# Interface mutations in a minibinder against a bacterial blue copper domain

The binder covered a patch of the target built mostly from loops, where exposed leucine, valine and methionine side chains lay among polar neighbors. The target was a bacterial blue (type 1) copper domain-containing protein, and the binder was a helical minibinder of 68 residues. All structures and outcomes here were computed rather than measured, so every effect on binding should be read as a prediction.

Target sequence: MKSNLKSLMVLTGMFVLPAFIGCQSQNEQTAAEPTAETETAAEPEQQQTTGPKTDTVVIYQMQFQPANLTVNKGDTVVWINKDLVAHNVTEDPAGSVKSDTLNTGDSFKLVPDHSFNYICSIHPTMKAQLTVNE

Starting binder sequence: DALNAFKKMSREEKLEYMRGMIEEAKRYGALPADIKAFERRLRALERGKVKDYENLFMQLVRMLEALQ

Here is the predicted structure of the unmutated complex.
């Protein structure tokens, strides 16, 4: 057990410096300002008004999950295809939102500027709705 | 329900059932690229490279629902 751990540590030693090199970039900054920003922003007074968020829609089993998502203006939405078949995100009725084809593991990111209904145009019975709170 | 019935099948029954589902999807006009993706996963299950029988089954169920 311990030898396995030691071997793992050696192998991941470079990974354990994840920031490692991050070559990139790591994260000495994280060390230098160990949350310096967080300690000022850690005040609960901002209990609900943190900065923009990222919300995820998983495309799985021929469905958008969740099929109904509400976000705030400025948030990022990420669709990720977990299905074996390809999908897309296409505003319906037609509008400005149209992703490329998403193969398994592909994602599409958007900072939406309006609410819209959408489908997969490859499989049009797949329907969903995105609502943007102003 | 269909998933519980599928889970009770033997490995060989599961594989044969899903072969039939792929053929049904072809009959209802599934896209060739979708069929190819399902066939590739079925072959991986047959070869033992993956073990997620229920994942392919449910995707085939949803595909057949979407085609009908």
């Amino acid at each position: 057990m311990k030898s396995n751990l030691k071997s793992l540590m050696v192998l991941t030693g470079m990974f354990v410096l994840p920031a490692f090199i991050g070559c990139q970039s790591q994260n000495e900054q994280t060390a230098a300002e160990p949350t310096a920003e967080t300690e000022t922003a850690a005040e609960p007074e901002q209990q609900q008004t943190t900065g923009p968020k990222t919300d995820t829609v998983v495309i799985y089993q021929m469905q958008f999950q969740p099929a109904n998502l509400t976000v705030n203006k400025g948030d990022t939405v990420v669709w990720i295809n977990k299905d074996l078949v390809a999908h897309n995100v296409t505003e319906d009725p037609a509008g400005s939102v149209k992703s490329d084809t998403l193969n398994t593991g592909d994602s599409f990111k958007l900072v939406p500027d309006h609410s819209f209904n959408y489908i997969c145009s490859i499989h049009p019975t797949m329907k969903a709705q995105l609502t943007v709170n102003e | 329900d269909a998933l519980n019935a599928f889970k009770k099948m033997s490995r060989e029954e599961k594989l044969e059932y899903m072969r039939g589902m792929i053929e049904e999807a072809k009959r209802y006009g599934a896209l060739p690229a979708d069929i190819k993706a399902f066939e590739r996963r079925l072959r991986a299950l047959e070869r033992g490279k993956v073990k997620d029988y229920e994942n392919l089954f449910m995707q085939l169920v949803r595909m057949l629902e979407a085609l009908q």

In the starting model, binder helix 3 placed D34 and F38 against target V85 and R41 against target L84, with D34 also hydrogen-bonded to target H123. On helix 4, N55 hydrogen-bonded to target Y60, Q59 met target D83 and L84, R62 lay against target Q61 and M62, and M63 also touched M62. Each round applied binder mutations to the best design so far and was judged against it.

## The face toward target L84, V85 and H123

Round 1 introduced Y17K+R41Q, and predicted affinity was much higher. Position 17, on helix 2, made no consistent contact with the target as tyrosine or lysine. Glutamine at 41 rested against target L84 as arginine had, and the binder settled into a different pose. A shorter, neutral side chain may have suited this nonpolar neighbor, but the contacts did not explain the gain and neither mutation was tested alone. Both were carried forward.

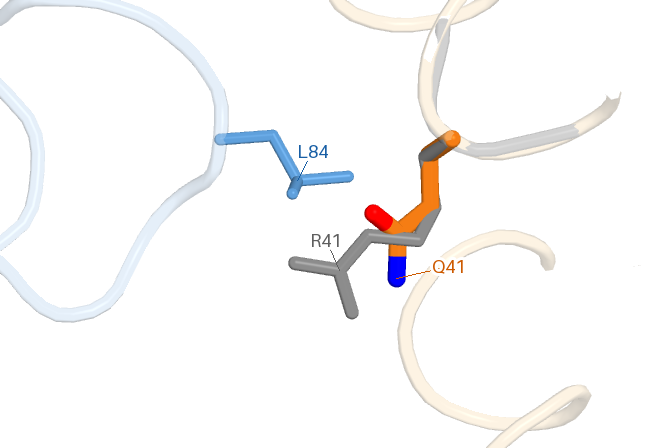
R41Q beside target L84, with the old binder laid onto the new pose, the old side chain in gray, the new one in orange and target residues in blue. Each close-up shows one of several predicted models, with close polar atoms joined by dashes; only those that persist from model to model count as bonds in the text.

Round 2 combined F38M+Q41Y, which was inferior by the score. Methionine still lay against target V85 and tyrosine against target L84, but on helix 4, binder N55 lost its hydrogen bond to target Y60. Exchanging a rigid ring for a flexible chain at one position while adding bulk at the other may have altered how the helices sat. The pair was dropped, with the separate effects unresolved.

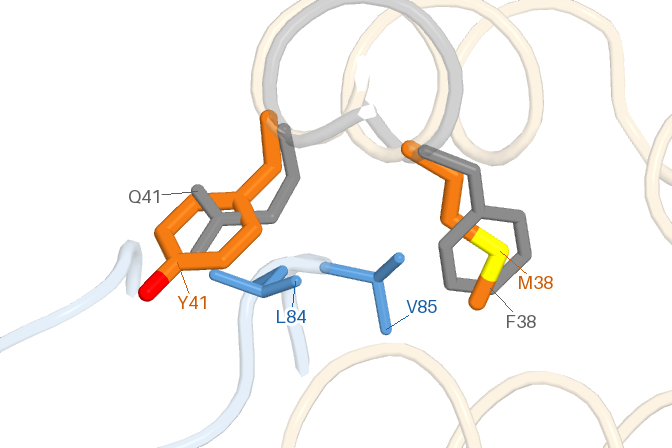
F38M+Q41Y with target L84 and V85.

With D34L in round 3, predicted affinity was much lower. The aspartate had touched target V85 and hydrogen-bonded to target H123, whereas the leucine variant could not be placed reliably on the target. Leucine has a similar shape but cannot hydrogen-bond through its side chain, which suggested that the polar link to H123 helped locate the binder. D34 was retained.

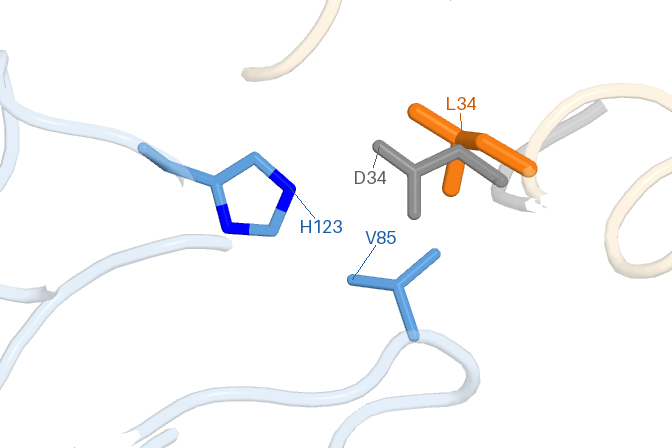
D34L near target V85 and H123, with the variant laid onto the earlier design's pose.

## Contacts around the target's leucine and valine loop

Round 4 paired Q41M+N55Q and left the score essentially level. Methionine took over the contact with target L84. On helix 4, N55 had rested against target Y60 and hydrogen-bonded to it, while the longer glutamine only grazed target Y60, K82 and L84. Both mutations could have been nearly neutral, or a gain at one could have hidden a loss at the other. Neither was kept.

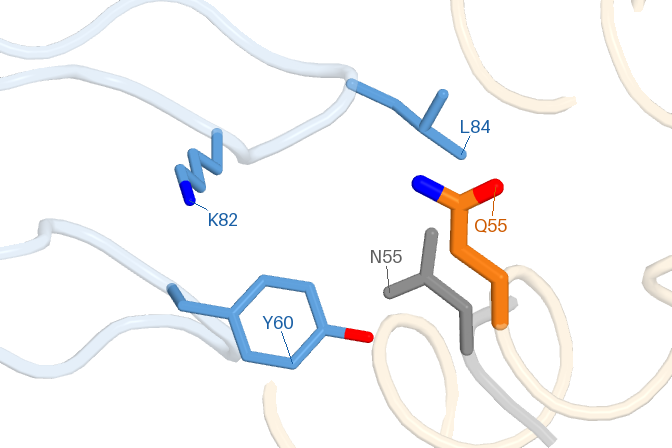
N55Q with target Y60, K82 and L84.

Q41E, in round 5, made little difference to predicted affinity. Glutamate lay against target L84 as glutamine had, although the binder moved. The contact probably relied on the nonpolar stem that the two side chains share, leaving the charge at the tip unimportant. Q41 stayed in place.

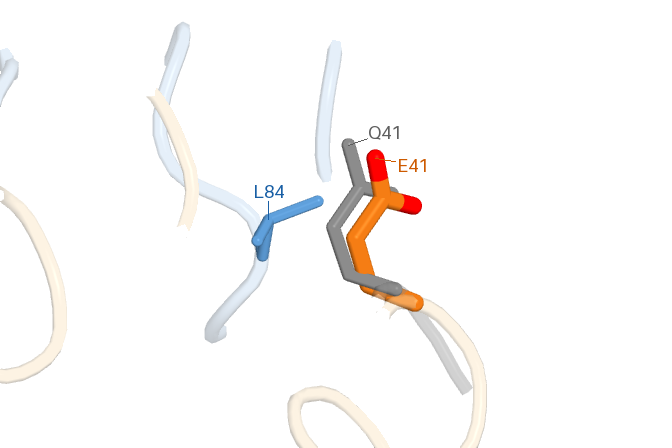
Q41E beside target L84.

The round 6 mutation, F38E, was inferior by the score. Phenylalanine had covered target V85, but glutamate found no lasting partner, as might be expected of a charged group facing a hydrophobic side chain. The binder also repositioned. Its Q59 lost contact with target D83 and the hydrogen bond to the L84 backbone, and lay against target M62 instead, while binder N55 and R62 gained hydrogen bonds to target Q61. These new contacts evidently did not compensate, and F38 was retained.

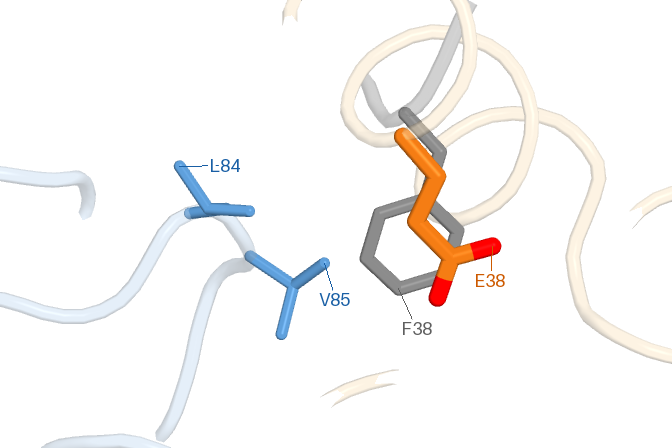
F38E with target L84 and V85.

Round 7 tested A37R on helix 3, and predicted affinity was lower. The alanine had only brushed target L84 and V85, whereas arginine reached out to hydrogen-bond with target N103. The contacts gave no clear reason for the decline. One possibility was that an exposed bond repaid too little of the cost of fixing a long, charged side chain beside a nonpolar loop. The mutation was discarded.

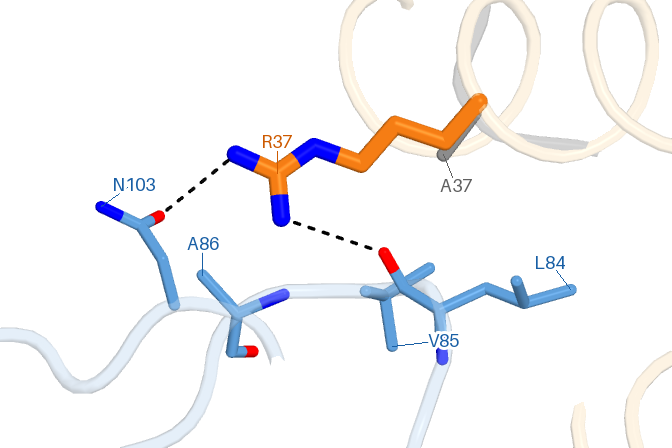
A37R with target L84, V85, A86 and N103.

In round 8, F38Y+R62L proved inferior by the score. Tyrosine preserved the contact with target V85. On helix 4, arginine had spanned target Q61 and M62, but leucine reached only Q61, and binder Q59 lost its hydrogen bond to target D83. The shorter reach at 62 was a plausible cause, although the added hydroxyl at 38 could also have contributed. Neither mutation was adopted.

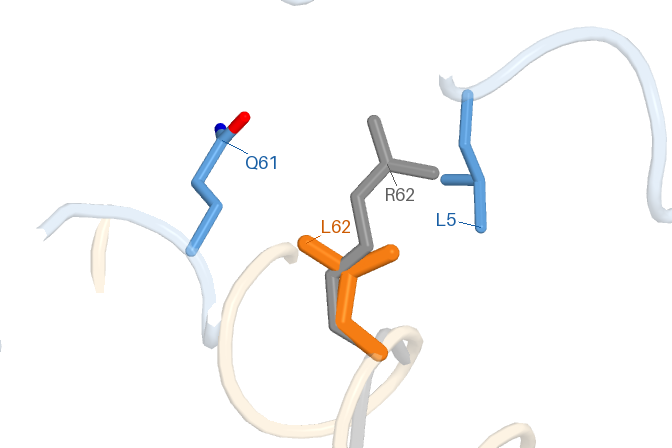
R62L with target L5 and Q61, the old binder laid onto the new pose.

Round 9 made D34S, for which predicted affinity was much lower. The aspartate's contacts with target V85 and H123 gave way to a model with no dependable binding arrangement. Serine can hydrogen-bond, but it is shorter and uncharged. Together with the leucine result, this suggested that the site needed the reach and chemistry of the carboxylate, and that neither bulk nor polarity alone was enough. D34 remained.

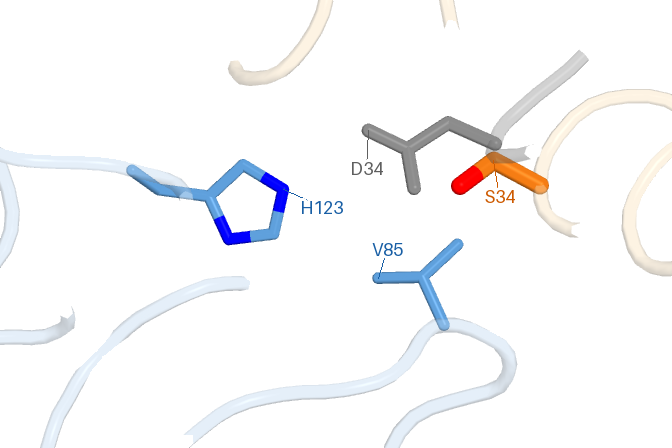
D34S near target V85 and H123.

## Helix 4 and the supporting helix 2

Round 10 introduced Q59I on helix 4, which was far superior by the score. Glutamine had lain against target D83 and L84, hydrogen-bonding to D83 and to the L84 backbone. Isoleucine gave up those bonds and sat against target Q61 and L84. In the adjusted pose, binder N55 gained a hydrogen bond to target Q61, and binder R62 bonded to target Q61 and Q63.

The likely advantage was that a branched hydrophobic side chain fitted against the leucine and the glutamine's stem, with no polar group to strip of water, while letting its neighbors find polar partners. The variant became the best design so far.

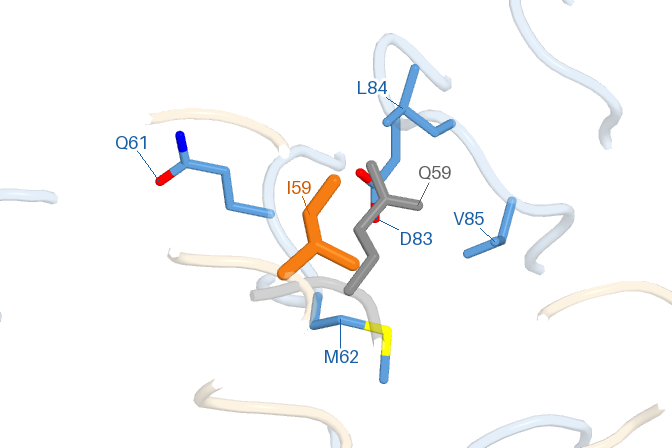
Q59I among target Q61, M62, D83, L84 and V85.

After A25L in round 11, predicted affinity was about the same. Neither alanine nor leucine at this helix 2 position engaged the target in a sustained way, so the added hydrophobic surface apparently had nothing on the target to cover. The mutation was not kept.

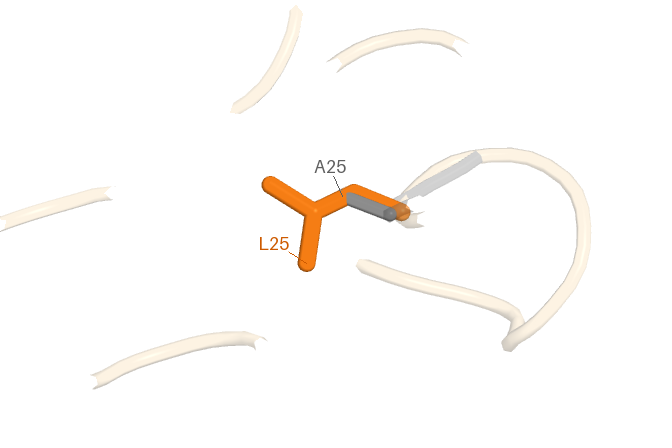
A25L, with no target residue near enough to be drawn.

G20E, in round 12, was comparable by the score. This helix 2 position stayed clear of stable contact before and after, although the binder's placement changed. Glutamate generally favors a helix more than glycine does, but any such benefit did not show in the prediction, and G20 was left in place.

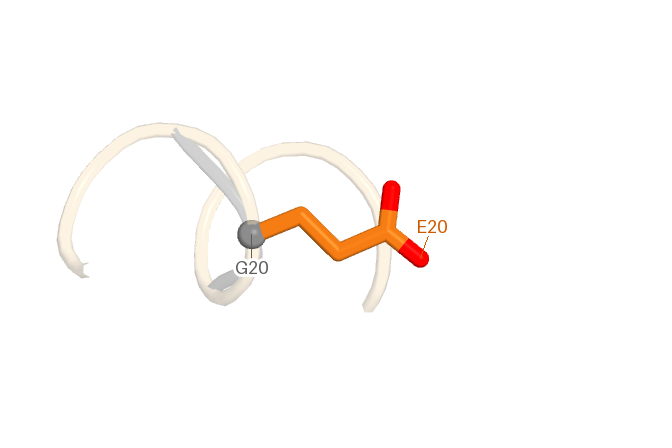
G20E, with the old binder laid onto the new pose and no target residue near enough to be drawn.

Round 13 tried E54M on helix 4, and predicted affinity was lower. Glutamate had made only glancing contact with target Q61, and methionine made none that persisted. So small a change in contacts hardly explained the result, though the negative charge may have helped at longer range or within the binder. E54 was retained.

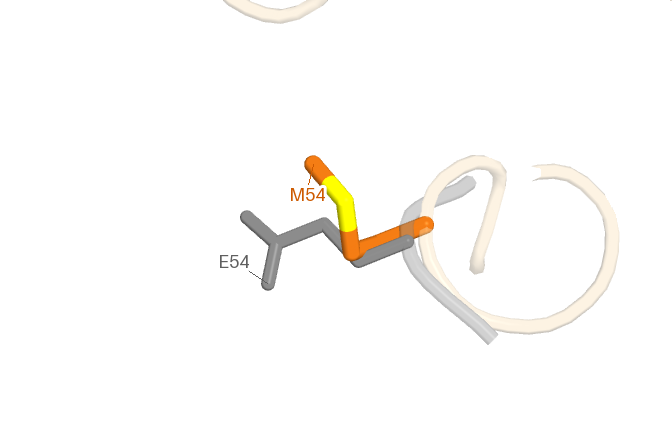
E54M, with no target residue near enough to be drawn.

Round 14 brought together G20E+A25L, with no appreciable change in the score. The binder again moved, but neither helix 2 position acquired a regular partner on the target. Mutations that had been neutral separately were thus neutral together, and both were set aside.

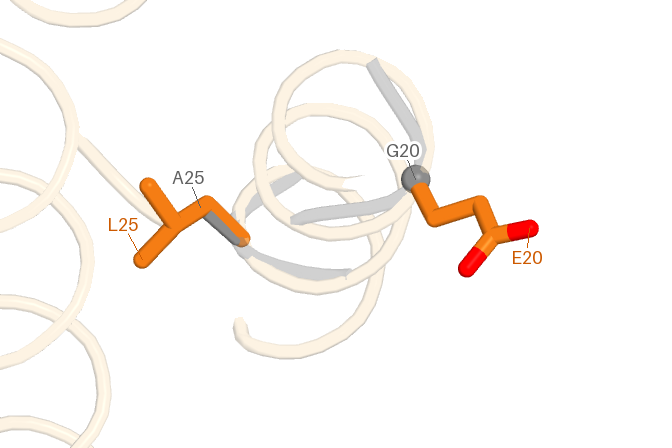
G20E+A25L, with the old binder laid onto the new pose and no target residue near enough to be drawn.

## Helix 4 along target Q61, M62 and Q63

With M58I in round 15, predicted affinity was higher. Isoleucine lay against target Q61, as methionine had. The binder resettled, and its R62 lost the hydrogen bond to Q61 gained in round 10, although it bonded to that residue's backbone in the resulting model. The contacts did not establish a cause, but a more compact, less flexible side chain may have fitted the glutamine more snugly. M58I was carried forward.

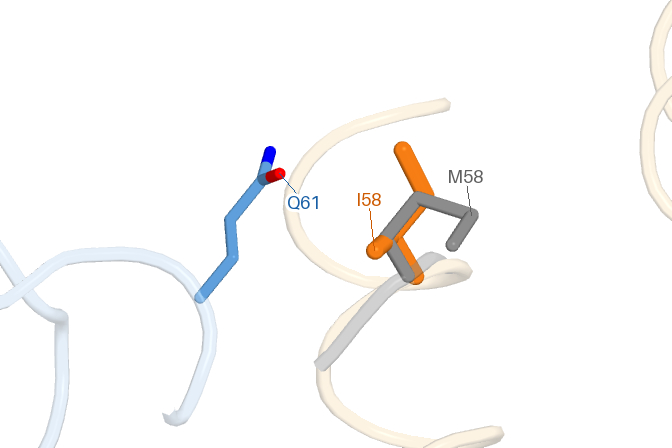
M58I beside target Q61.

Round 16 made R62G, which was far inferior by the score. Arginine had stretched across target M62 and Q63, hydrogen-bonding to Q63 and to the Q61 backbone. Glycine barely reached M62, and the binder changed position. As with the leucine in round 8, a shorter side chain covered less of this surface, and glycine may also have loosened the helix. R62 was retained.

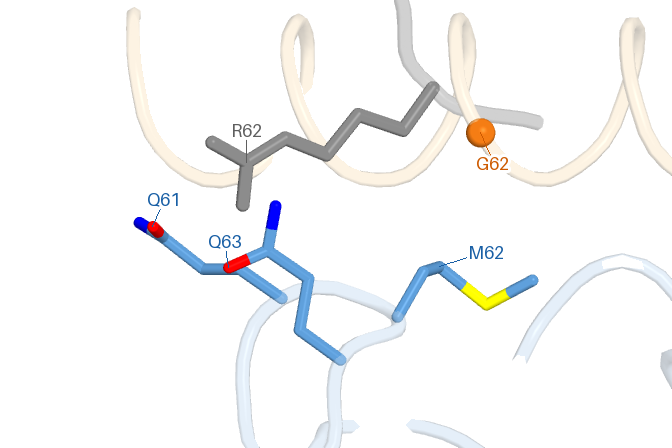
R62G with target Q61, M62 and Q63.

## What the target favors in a binder

The best design overall came from round 15 and carried Y17K+R41Q+M58I+Q59I. Its predicted affinity was much higher than that of the starting binder, and its interface was modeled with confidence.

Final binder sequence: DALNAFKKMSREEKLEKMRGMIEEAKRYGALPADIKAFERQLRALERGKVKDYENLFIILVRMLEALQ

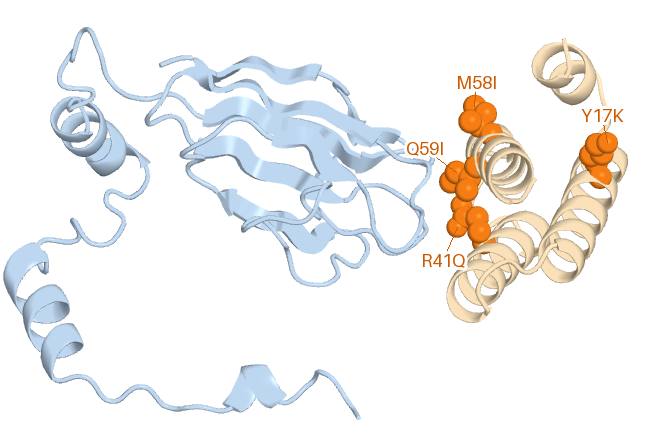
The whole final complex, with the target in pale blue, the binder in pale orange and the side chains that differ from the start as orange spheres.

On helix 3, the predictions favored aspartate at 34 to hydrogen-bond with target H123 and phenylalanine at 38 to cover target V85. Position 41 was more tolerant, with glutamine and glutamate serving about equally against target L84.

On helix 4, they favored branched hydrophobic side chains at 58 and 59, both against target Q61 and the latter also against L84. Position 62 called for the length and hydrogen-bond donors of arginine along target Q61, M62 and Q63. Binder N55 bonded to target Y60 and Q61, though it was never mutated alone. Binder M63 and A66 rested against target M62 and T125, respectively, and went untested.

The predictions argued against leucine or serine at 34, glutamate at 38, arginine at 37, methionine at 54 and removal of the side chain at 62, and showed no gain from the mutations at 20 and 25. Overall, they favored close nonpolar contact around target L84, V85 and the stem of Q61, flanked by polar anchors from binder D34 and R62.